A site built mostly from β-strands poses a double chemical problem. Its exposed backbone needs hydrogen-bond partners, while the neighboring side chains, many of them hydrophobic, need a surface of complementary shape. Our target, a bacterial WxL domain-containing protein, presents such a site.

Target sequence: MDVHAVIPYAATFRCLALSLALALLAEPAAAQSCSAPVPSGSCPVNTSATLTVPDVMQLTLTSTSTALTAPAAAGYDAGFVANTGPTATVKSNRAWRLQISAAAATWTATNTQPGVNARPNKPAADLEWGTAVGGPFTALSVTPATAKSGSATAGTPTSIFFQTMYSWGLDTPGAYSLPVVFTLLAP

Starting minibinder, 68 residues: MGGLEDLDSELWEIIRSIFDKQFEALGPDAEKENVLIIFEVKFKGNNYSASIVRYAEEETLEVDIKEV

Modelled complex:
Amino acid sequence: MDVHAVIPYAATFRCLALSLALALLAEPAAAQSCSAPVPSGSCPVNTSATLTVPDVMQLTLTSTSTALTAPAAAGYDAGFVANTGPTATVKSNRAWRLQISAAAATWTATNTQPGVNARPNKPAADLEWGTAVGGPFTALSVTPATAKSGSATAGTPTSIFFQTMYSWGLDTPGAYSLPVVFTLLAP
Amino acid sequence: MGGLEDLDSELWEIIRSIFDKQFEALGPDAEKENVLIIFEVKFKGNNYSASIVRYAEEETLEVDIKEV
């Protein structure tokens, strides 16, 4: 199922309905004309080709779903399991920054076995991220962190690598998910 | 491709809540510029990718949601 929509989204209180007022203030430019007696000369009339180029940005992920590698005993003993995350590719006609965050402070945990409760408040910080295979890694949080920034680009990739923290005494059997949010904006 | 009326209202509330929290977390300067936010959610056993652009001048969201 694919959905596309455009909806209003005001970020702050406004006292005015600006869209209609702006349309009413836009007057057509007066037509230029000239005339000259034949055959006495030329009568040039000019127009101006104008364009306002807006901000244009695109963010593409190689995968919108990252299946984290399930821990085995070795992962619990090490305290973490690493896996490759998505590659985020930025196209932008202006300066940009790419940010990463968690959609929630804790993972959603669902029981998968009778009589076994999944860990109810696994912190988002148990998902760590970095831009290189071996790190450094940063704990994910609801506060956005900058993964990369740059000037205008026809395509700048950022590879994300994950490290998920596991504890024998805490991370019981269950289905765990944490939405990871990527944000592209101006510096 | 359909409109928002074709989307489960509970799924839309989840997606909208994630966007609103992320947009708020960006701080007050985010209102002045275009912002593109992408995330995935799991809902009723299916995965959905949401790609949302807020246009600062128009004060609109362009929302694209697809099952992945």
């Amino acid at each position: 199922m694919d959905v596309h929509a455009v909806i209003p989204y005001a970020a702050t209180f406004r006292c005015l309905a600006l869209s209609l007022a702006l349309a009413l203030l836009a007057e057509p430019a007066a037509a230029q004309s000239c005339s000259a007696p034949v055959p006495s000369g030329s009568c040039p009339v000019n127009t101006s080709a104008t364009l306002t180029v807006p901000d244009v940005m695109q963010l593409t992920l190689t995968s919108t779903s990252t299946a984290l590698t399930a821990p085995a005993a070795a992962g619990y003993d090490a305290g973490f399991v690493a896996n490759t995350g998505p590659t985020a590719t930025v196209k932008s006609n202006r300066a940009w920054r790419l940010q990463i965050s968690a959609a929630a402070a804790t993972w959603t945990a669902t029981n998968t076995q009778p009589g076994v409760n999944a860990r109810p408040n696994k912190p988002a910080a148990d998902l760590e991220w970095g831009t290189a295979v071996g790190g450094p890694f940063t704990a994910l949080s609801v506060t956005p962190a900058t993964a990369k920034s740059g000037s205008a680009t026809a395509g700048t990739p950022t590879s994300i690598f994950f490290q998920t923290m596991y504890s024998w005494g805490l991370d019981t059997p269950g289905a765990y998910s944490l939405p990871v949010v990527f944000t592209l904006l101006a510096p | 491709m359909g409109g928002l009326e074709d989307l489960d209202s509970e799924l839309w509330e989840i997606i909208r809540s994630i966007f609103d929290k992320q947009f708020e977390a960006l701080g007050p300067d985010a209102e002045k510029e275009n912002v593109l936010i992408i995330f995935e959610v799991k809902f009723k056993g299916n995965n959905y990718s949401a790609s949302i652009v807020r246009y600062a001048e128009e004060e609109t969201l362009e929302v694209d949601i697809k099952e992945v």

Binder strand 3 pairs with the target's N-terminal stretch from Met1 to Tyr9, and binder strand 1 pairs with target Phe182 and Leu184. The binder's first helix contributes side chains to both regions. All structures and effects on binding here are computed, so treat them as plausible estimates and not as measurements. Each mutant is made from, and compared with, the best design so far, which we call the working design.

## Mutant 1: position 18

When introduced into this binder, Ile18→Leu is predicted to impair binding severely. Ile18, in helix 1, rests against target Ala103. The mutant cannot be placed reliably on the target, so we have no new contacts to examine. Since the two side chains are isomers, shape seems to matter here beyond hydrophobicity. We keep Ile18.

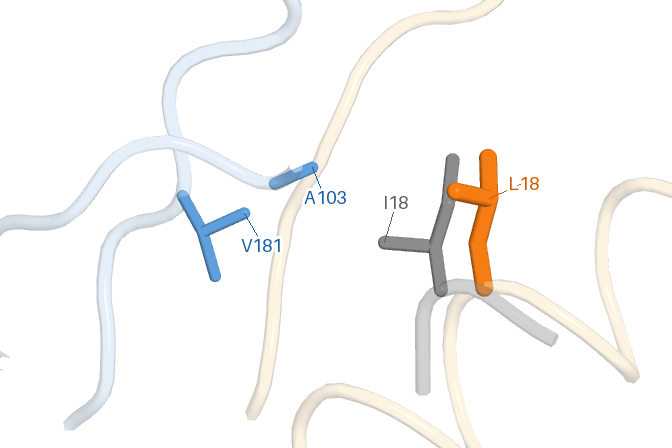
Ile18→Leu, with the old side chain in gray, the new one in orange, and target Ala103 and Val181 in blue. Dashes in these pictures mark polar contacts in a single prediction; the text counts only contacts that most of the models share.

## Mutant 2: positions 23, 33 and 37

With Phe23→Val, Glu33→Val and Ile37→Ser in place, predicted binding falls sharply. In the working design, helix residue Phe23 touches target Tyr9, loop residue Glu33 touches target Ala186, and Ile37 in strand 1 touches target Thr183. The mutant yields no trustworthy complex and is dropped. Shrinking two hydrophobic side chains could be costly, but we cannot separate the mutations' effects.

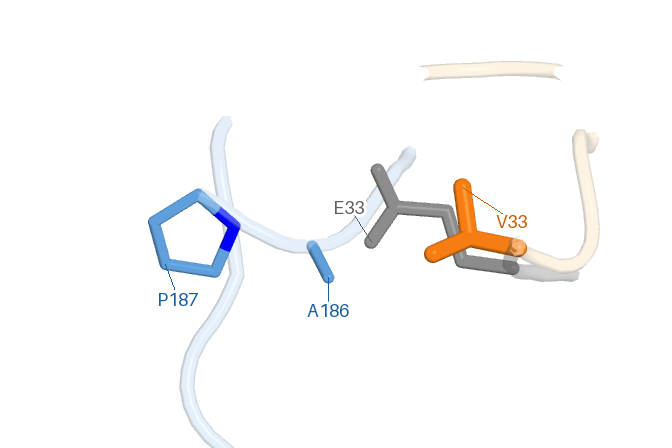
Glu33→Val near target Ala186 and Pro187, with the mutant overlaid on the earlier design's pose.

## Mutant 3: position 33

In the event of Glu33→Gln, predicted affinity increases. Glutamate in this loop simply lies against target Ala186. Glutamine keeps that contact, reaches target Leu185, and hydrogen-bonds to the Ala186 backbone. An amide can donate a hydrogen bond where a carboxylate cannot, which plausibly explains the gain. This mutant becomes the working design.

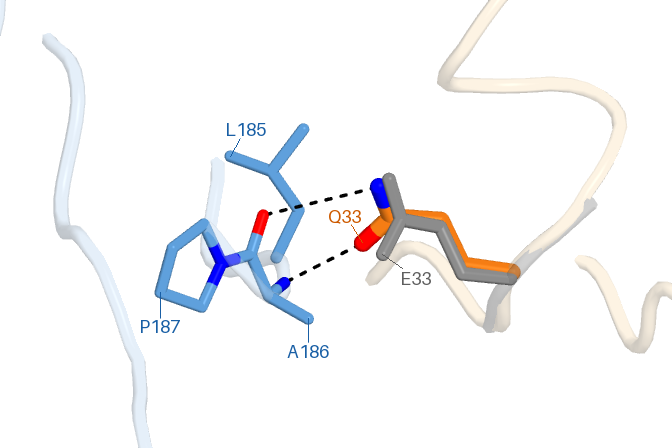
Glu33→Gln beside target Leu185, Ala186 and Pro187.

## Mutant 4: positions 42, 54 and 67

Binding after Lys42→Pro, Arg54→Tyr and Glu67→Lys is predicted to be much stronger. In strand 1, Lys42 has no steady partner, and proline only grazes target Ser177. In strand 2, Tyr54 lies against target Tyr9 as arginine does, but without the hydrogen bond to its backbone. Position 67 in strand 3 keeps its backbone pairing with target Met1.

Elsewhere, binder Asp20 and Glu59 lose their packing against target Tyr9 and Ala10, respectively. Aromatic contact between the tyrosines may help, but the contacts do not readily explain so large a gain, and no mutation is tested alone. We carry all three forward.

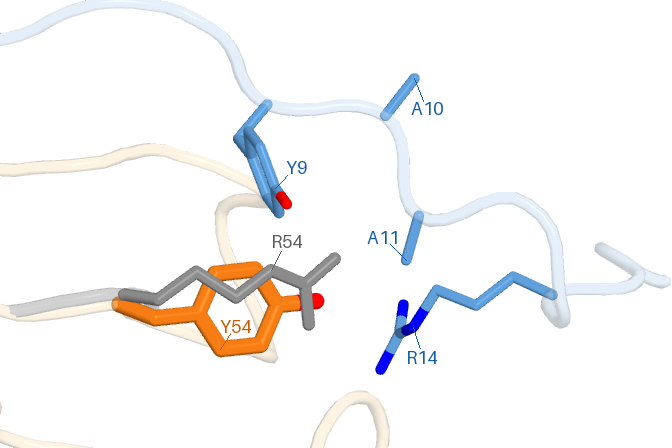
Arg54→Tyr beside target Tyr9, Ala10, Ala11 and Arg14.

## Mutant 5: positions 3, 40 and 61

Per the model, combining Gly3→Pro, Glu40→Asp and Leu61→Asp probably impairs recognition of the target. Pro3 gives the N-terminal loop closer contact with target His4, but the shorter Asp40 in strand 1 loses a hydrogen bond to target Thr64. In strand 3, Asp61 keeps the backbone bond to target Ile7 but loses leucine's packing against it.

Despite some gains elsewhere on that strand, binder Arg16 and Asp20 also lose interactions with target Tyr9. Charge in a hydrophobic patch is one possible cause of the decline. The working design stands.

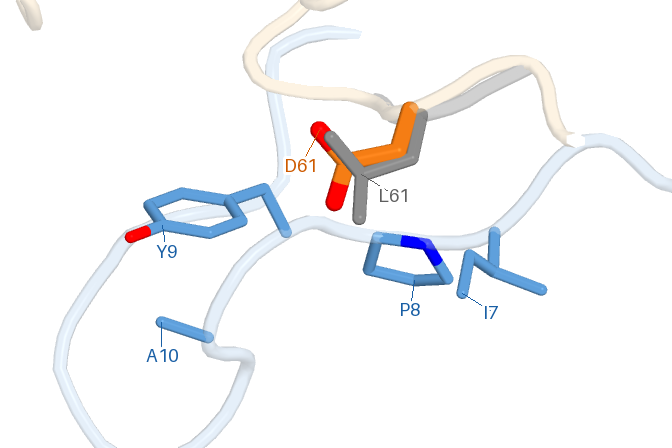
Binder Leu61→Asp beside target Ile7, Pro8, Tyr9 and Ala10.

## Mutant 6: position 37

Introduce Ile37→Met and what you get is a predicted improvement in binding. From strand 1, isoleucine touches target Thr183, whereas methionine spans both Val181 and Thr183. Its longer, flexible side chain probably covers this face of the target strand better. Binder Asp20 also regains packing against target Tyr9, and binder Gln22 adds a hydrogen bond to the backbone of target Val142. Met37 joins the working design.

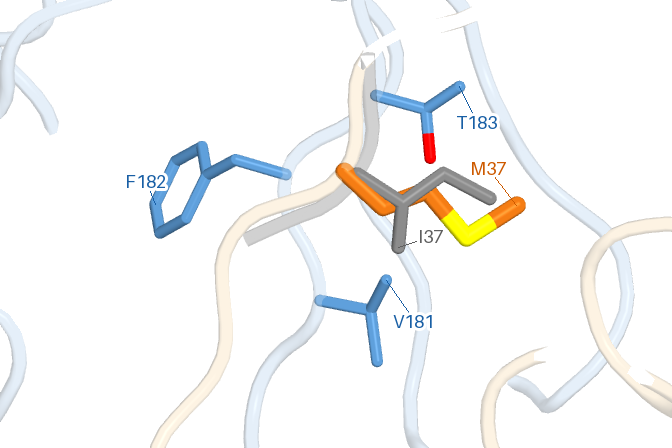
Ile37→Met beside target Val181, Phe182 and Thr183.

## Mutant 7: position 25

When introduced into this binder, Ala25→Leu has essentially no predicted effect on binding. This helix position trades contact with target Pro144 for contact with Val142, while binder Asp20 stops packing against target Tyr9. The extra bulk seems to relocate contact without improving it, so Ala25 stays.

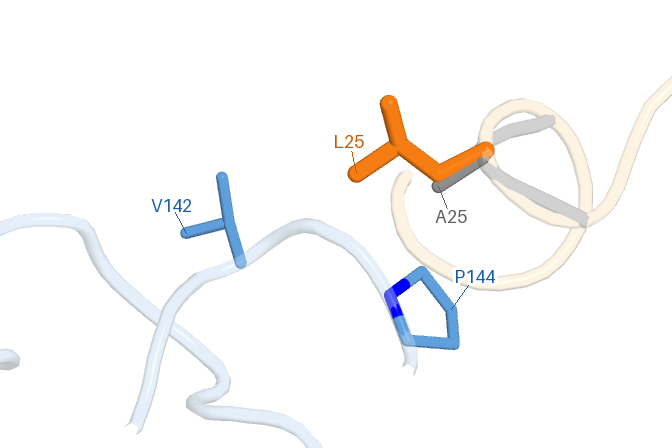
Ala25→Leu beside target Val142 and Pro144.

## Mutant 8: position 38

With Ile38→Glu in place, predicted binding falls. Both residues bond through the strand 1 backbone to target Phe182, but only isoleucine nestles against target Leu59 and Leu61. Binder Leu36 also shifts its packing from target Met57, Gln58 and Leu184 to Leu59. A carboxylate is presumably a poor partner for leucines, even with the backbone bond intact. We retain Ile38.

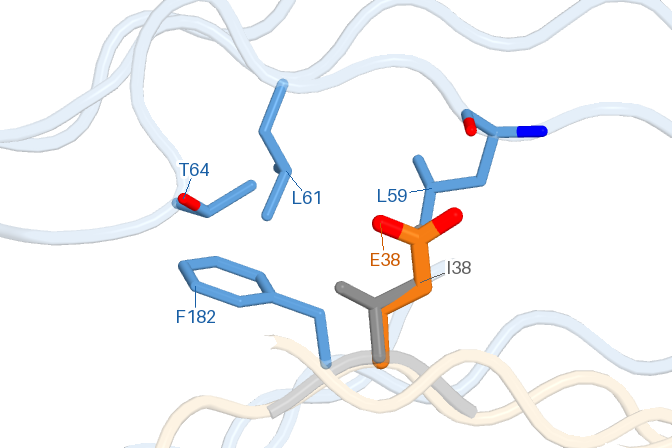
Ile38→Glu beside target Leu59, Leu61, Thr64 and Phe182.

## Mutant 9: position 1

In the event of binder Met1→Gln, affinity is expected to stay about where it is. Methionine at this loop terminus has no persistent contact in the working design, while glutamine touches target His4. A contact at a chain end may be too mobile to contribute much. The mutation is not kept.

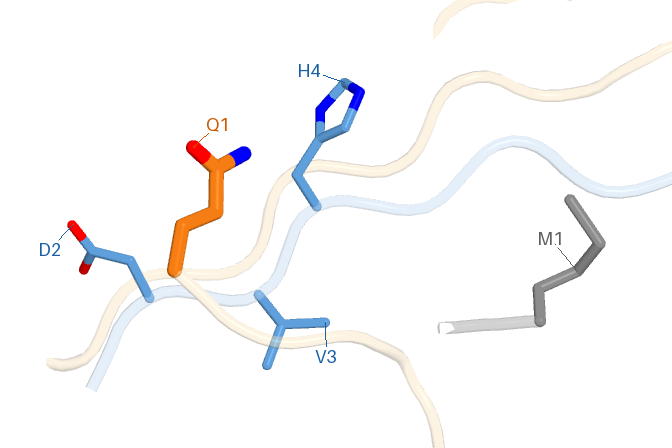
Binder Met1→Gln near target Asp2, Val3 and His4, with the old binder overlaid on the new pose.

## Mutant 10: position 2

Computed binding after Gly2→Lys is about the same. Glycine only brushes target His4, whereas lysine makes a backbone hydrogen bond with it and lies against target Val3. Binder Asp20 meanwhile loses its packing against target Tyr9. Again, added contact in this loop brings no evident net benefit, and Gly2 remains.

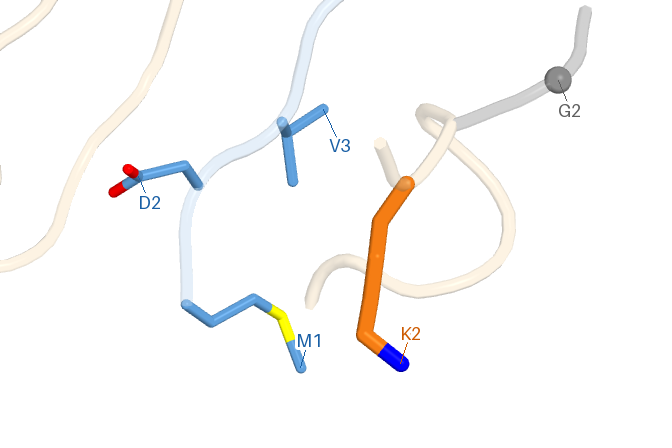
Gly2→Lys near target Met1, Asp2 and Val3, with the old binder overlaid on the new pose.

## Mutant 11: positions 22, 37 and 60

Per the model, combining Gln22→Tyr, Met37→Thr and Thr60→Phe probably impairs recognition severely. From helix 1, Gln22 hydrogen-bonds to target Ser101 and to the backbone of Ala102 and Val142. Met37 covers target Val181 and Thr183, and Thr60 in strand 3 meets target Val6 and Ile7.

The mutant has no dependable bound arrangement. Tyrosine is unlikely to reproduce glutamine's bonding geometry, though either companion mutation could also be responsible. We keep none of them.

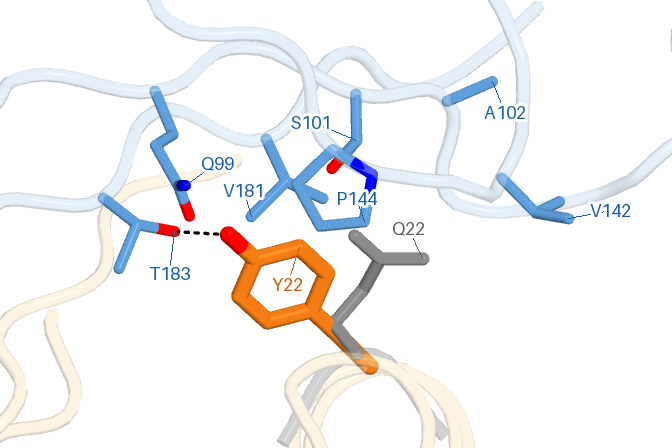
Gln22→Tyr among target residues including Ser101, Ala102, Val142 and Val181.

## Mutant 12: position 62

Introduce Glu62→Gln and what you get is no real shift in predicted binding. Either side chain lies against target His4 and Val6 from strand 3, so the negative charge appears dispensable. The same substitution at position 33 gains a hydrogen bond, but here it gains none. Glu62 stays.

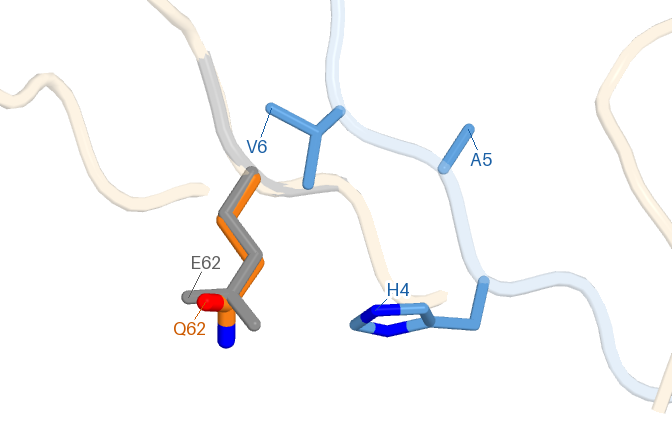
Glu62→Gln beside target His4, Ala5 and Val6.

## Mutant 13: positions 3, 33 and 34

When introduced together, Gly3→Asp, Gln33→Tyr and Asn34→Val are predicted to impair binding. Loop positions 3 and 34 only skim the target before and after. Tyr33 still touches target Ala186 but gives up the bond to its backbone and the contact with Leu185, and binder Asp20 no longer packs against target Tyr9. Undoing the gains of Gln33 is a plausible cause, although it is not isolated here. The working design is unchanged.

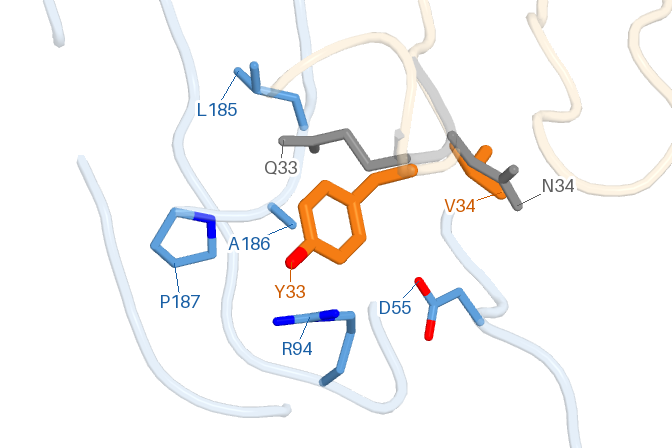
Gln33→Tyr and Asn34→Val near target Asp55, Arg94, Leu185, Ala186 and Pro187.

## Mutant 14: positions 26, 36 and 64

With Leu26→Ser, Leu36→Met and Asp64→His in place, modelled binding falls. Met36 preserves leucine's strand 1 contacts, and His64 in strand 3 preserves the hydrogen bond to target His4. The clearest change is in helix 1, where Leu26 covers target Pro144, Thr183 and Leu185 but serine scarcely reaches the surface. Lost hydrophobic cover is a likely explanation, though the other mutations may contribute. We discard this mutant.

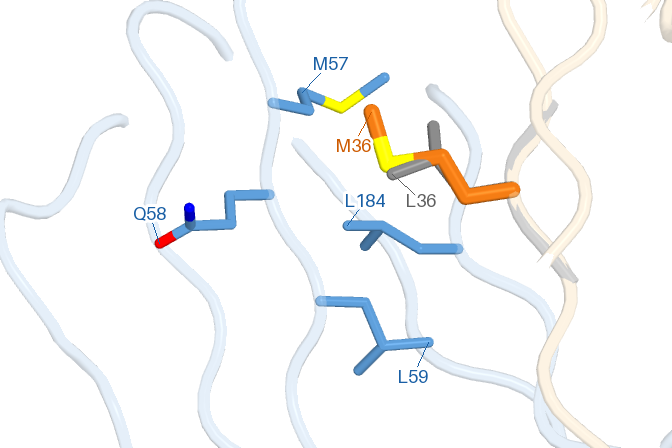
Leu36→Met beside target Met57, Gln58, Leu59 and Leu184.

## Mutant 15: position 60

In the event of Thr60→Ile, predicted affinity stays roughly level. Both β-branched residues suit a strand, and both meet target Val6 and Ile7. Elsewhere, binder Val41 loses contact with target Pro179. The threonine hydroxyl seems unnecessary, yet added hydrophobicity offers no clear advantage. We keep Thr60.

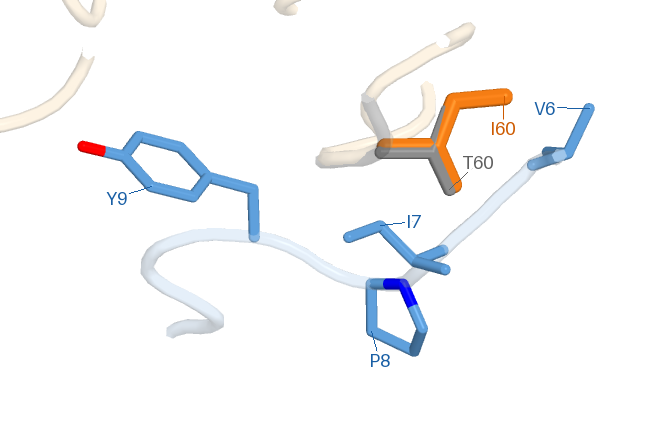
Thr60→Ile beside target Val6, Ile7, Pro8 and Tyr9.

## Mutant 16: position 25

Binding after Ala25→Lys is predicted to be much the same. Lysine keeps alanine's contact with target Pro144 and adds Val142, while binder Asp20 loses its packing against target Tyr9. Together with the leucine result, this suggests a tolerant position at the rim of the interface. Ala25 remains.

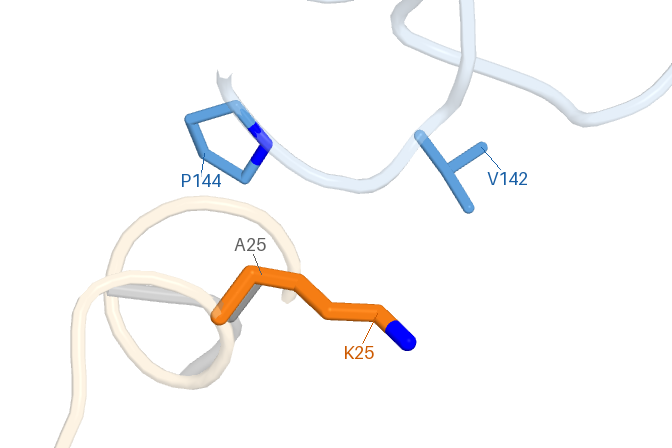
Ala25→Lys beside target Val142 and Pro144.

## Mutant 17: position 22

Per the model, Gln22→Arg probably impairs recognition of the target. Arginine retains the contact with target Val181 and the bond to the Val142 backbone, but loses the bonds to Ser101 and Ala102. Binder Asp20 and Ala25 also lose packing.

Gains elsewhere, including a salt bridge from binder Glu59 to target Arg14, do not compensate. This polar patch probably prefers a compact amide that both donates and accepts hydrogen bonds. Gln22 stays.

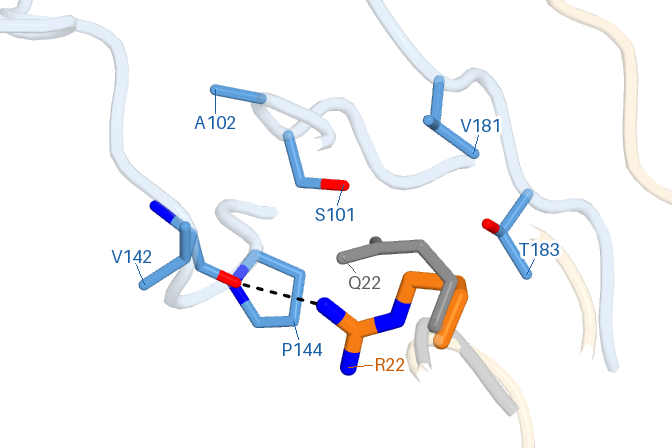
Gln22→Arg among target residues including Ser101, Ala102, Val142 and Val181.

## Mutant 18: positions 18, 62 and 66

Introduce Ile18→Arg, Glu62→Val and Lys66→Asn and what you get is a steep decline in predicted binding. Arg18 still touches target Ala103 and adds Pro179. On strand 3, Val62 keeps target Val6 but loses His4, and Asn66 keeps target Asp2.

Binder Gln22 loses its bond to target Val142, and binder Leu4 and Ala25 lose packing. Sensitivity at position 18 would agree with the Ile18→Leu result, but we cannot assign the decline to one mutation. None is carried forward.

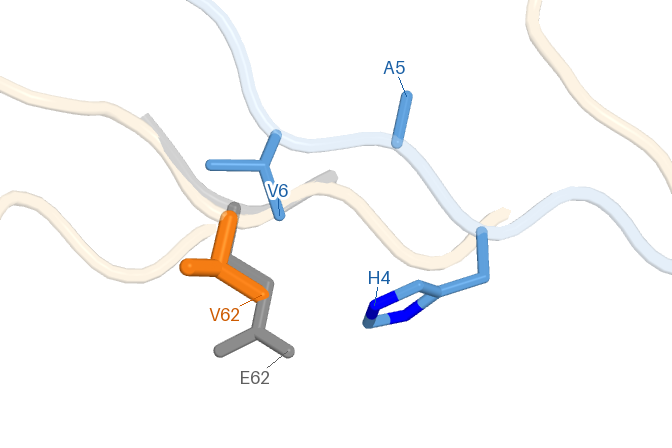
Glu62→Val beside target His4, Ala5 and Val6.

## What the target asks of a binder

The best design overall is mutant 6, which carries Glu33→Gln, Ile37→Met, Lys42→Pro, Arg54→Tyr and Glu67→Lys. Its interface is modelled with confidence, and it is predicted to bind far better than the starting design.

Final sequence: MGGLEDLDSELWEIIRSIFDKQFEALGPDAEKQNVLMIFEVPFKGNNYSASIVYYAEEETLEVDIKKV

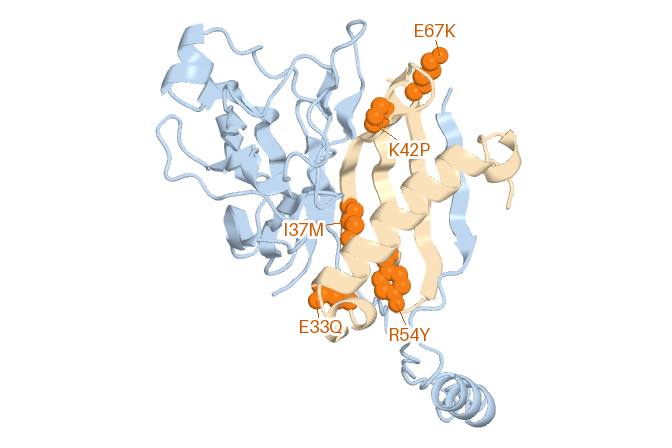
The final complex, with the target in pale blue, the binder in pale orange, and side chains that differ from the start as orange spheres.

The predictions favor a binder that pairs its backbone with both target strands and covers the adjoining nonpolar surface. Ile38 meets target Leu59 and Leu61, Met37 spans target Val181 and Thr183, and Ile18 supplies a shape near target Ala103 that leucine apparently cannot. Binder Phe23, Tyr54 and Leu61 around target Tyr9, and Leu26 near target Leu185, fit this pattern, although their evidence comes only from combined mutations. Tyr54 shares its credit with Pro42 and Lys67.

For polar contacts, the predictions favor glutamine at binder positions 22 and 33, where an amide can bond to the target backbone. Binder positions 1, 2, 25, 60 and 62 tolerate the single mutations tried, without clear gain. The changes to avoid, on these predictions, are charged or small polar residues at the hydrophobic contacts, a differently shaped side chain at position 18, and bulky replacements for either glutamine.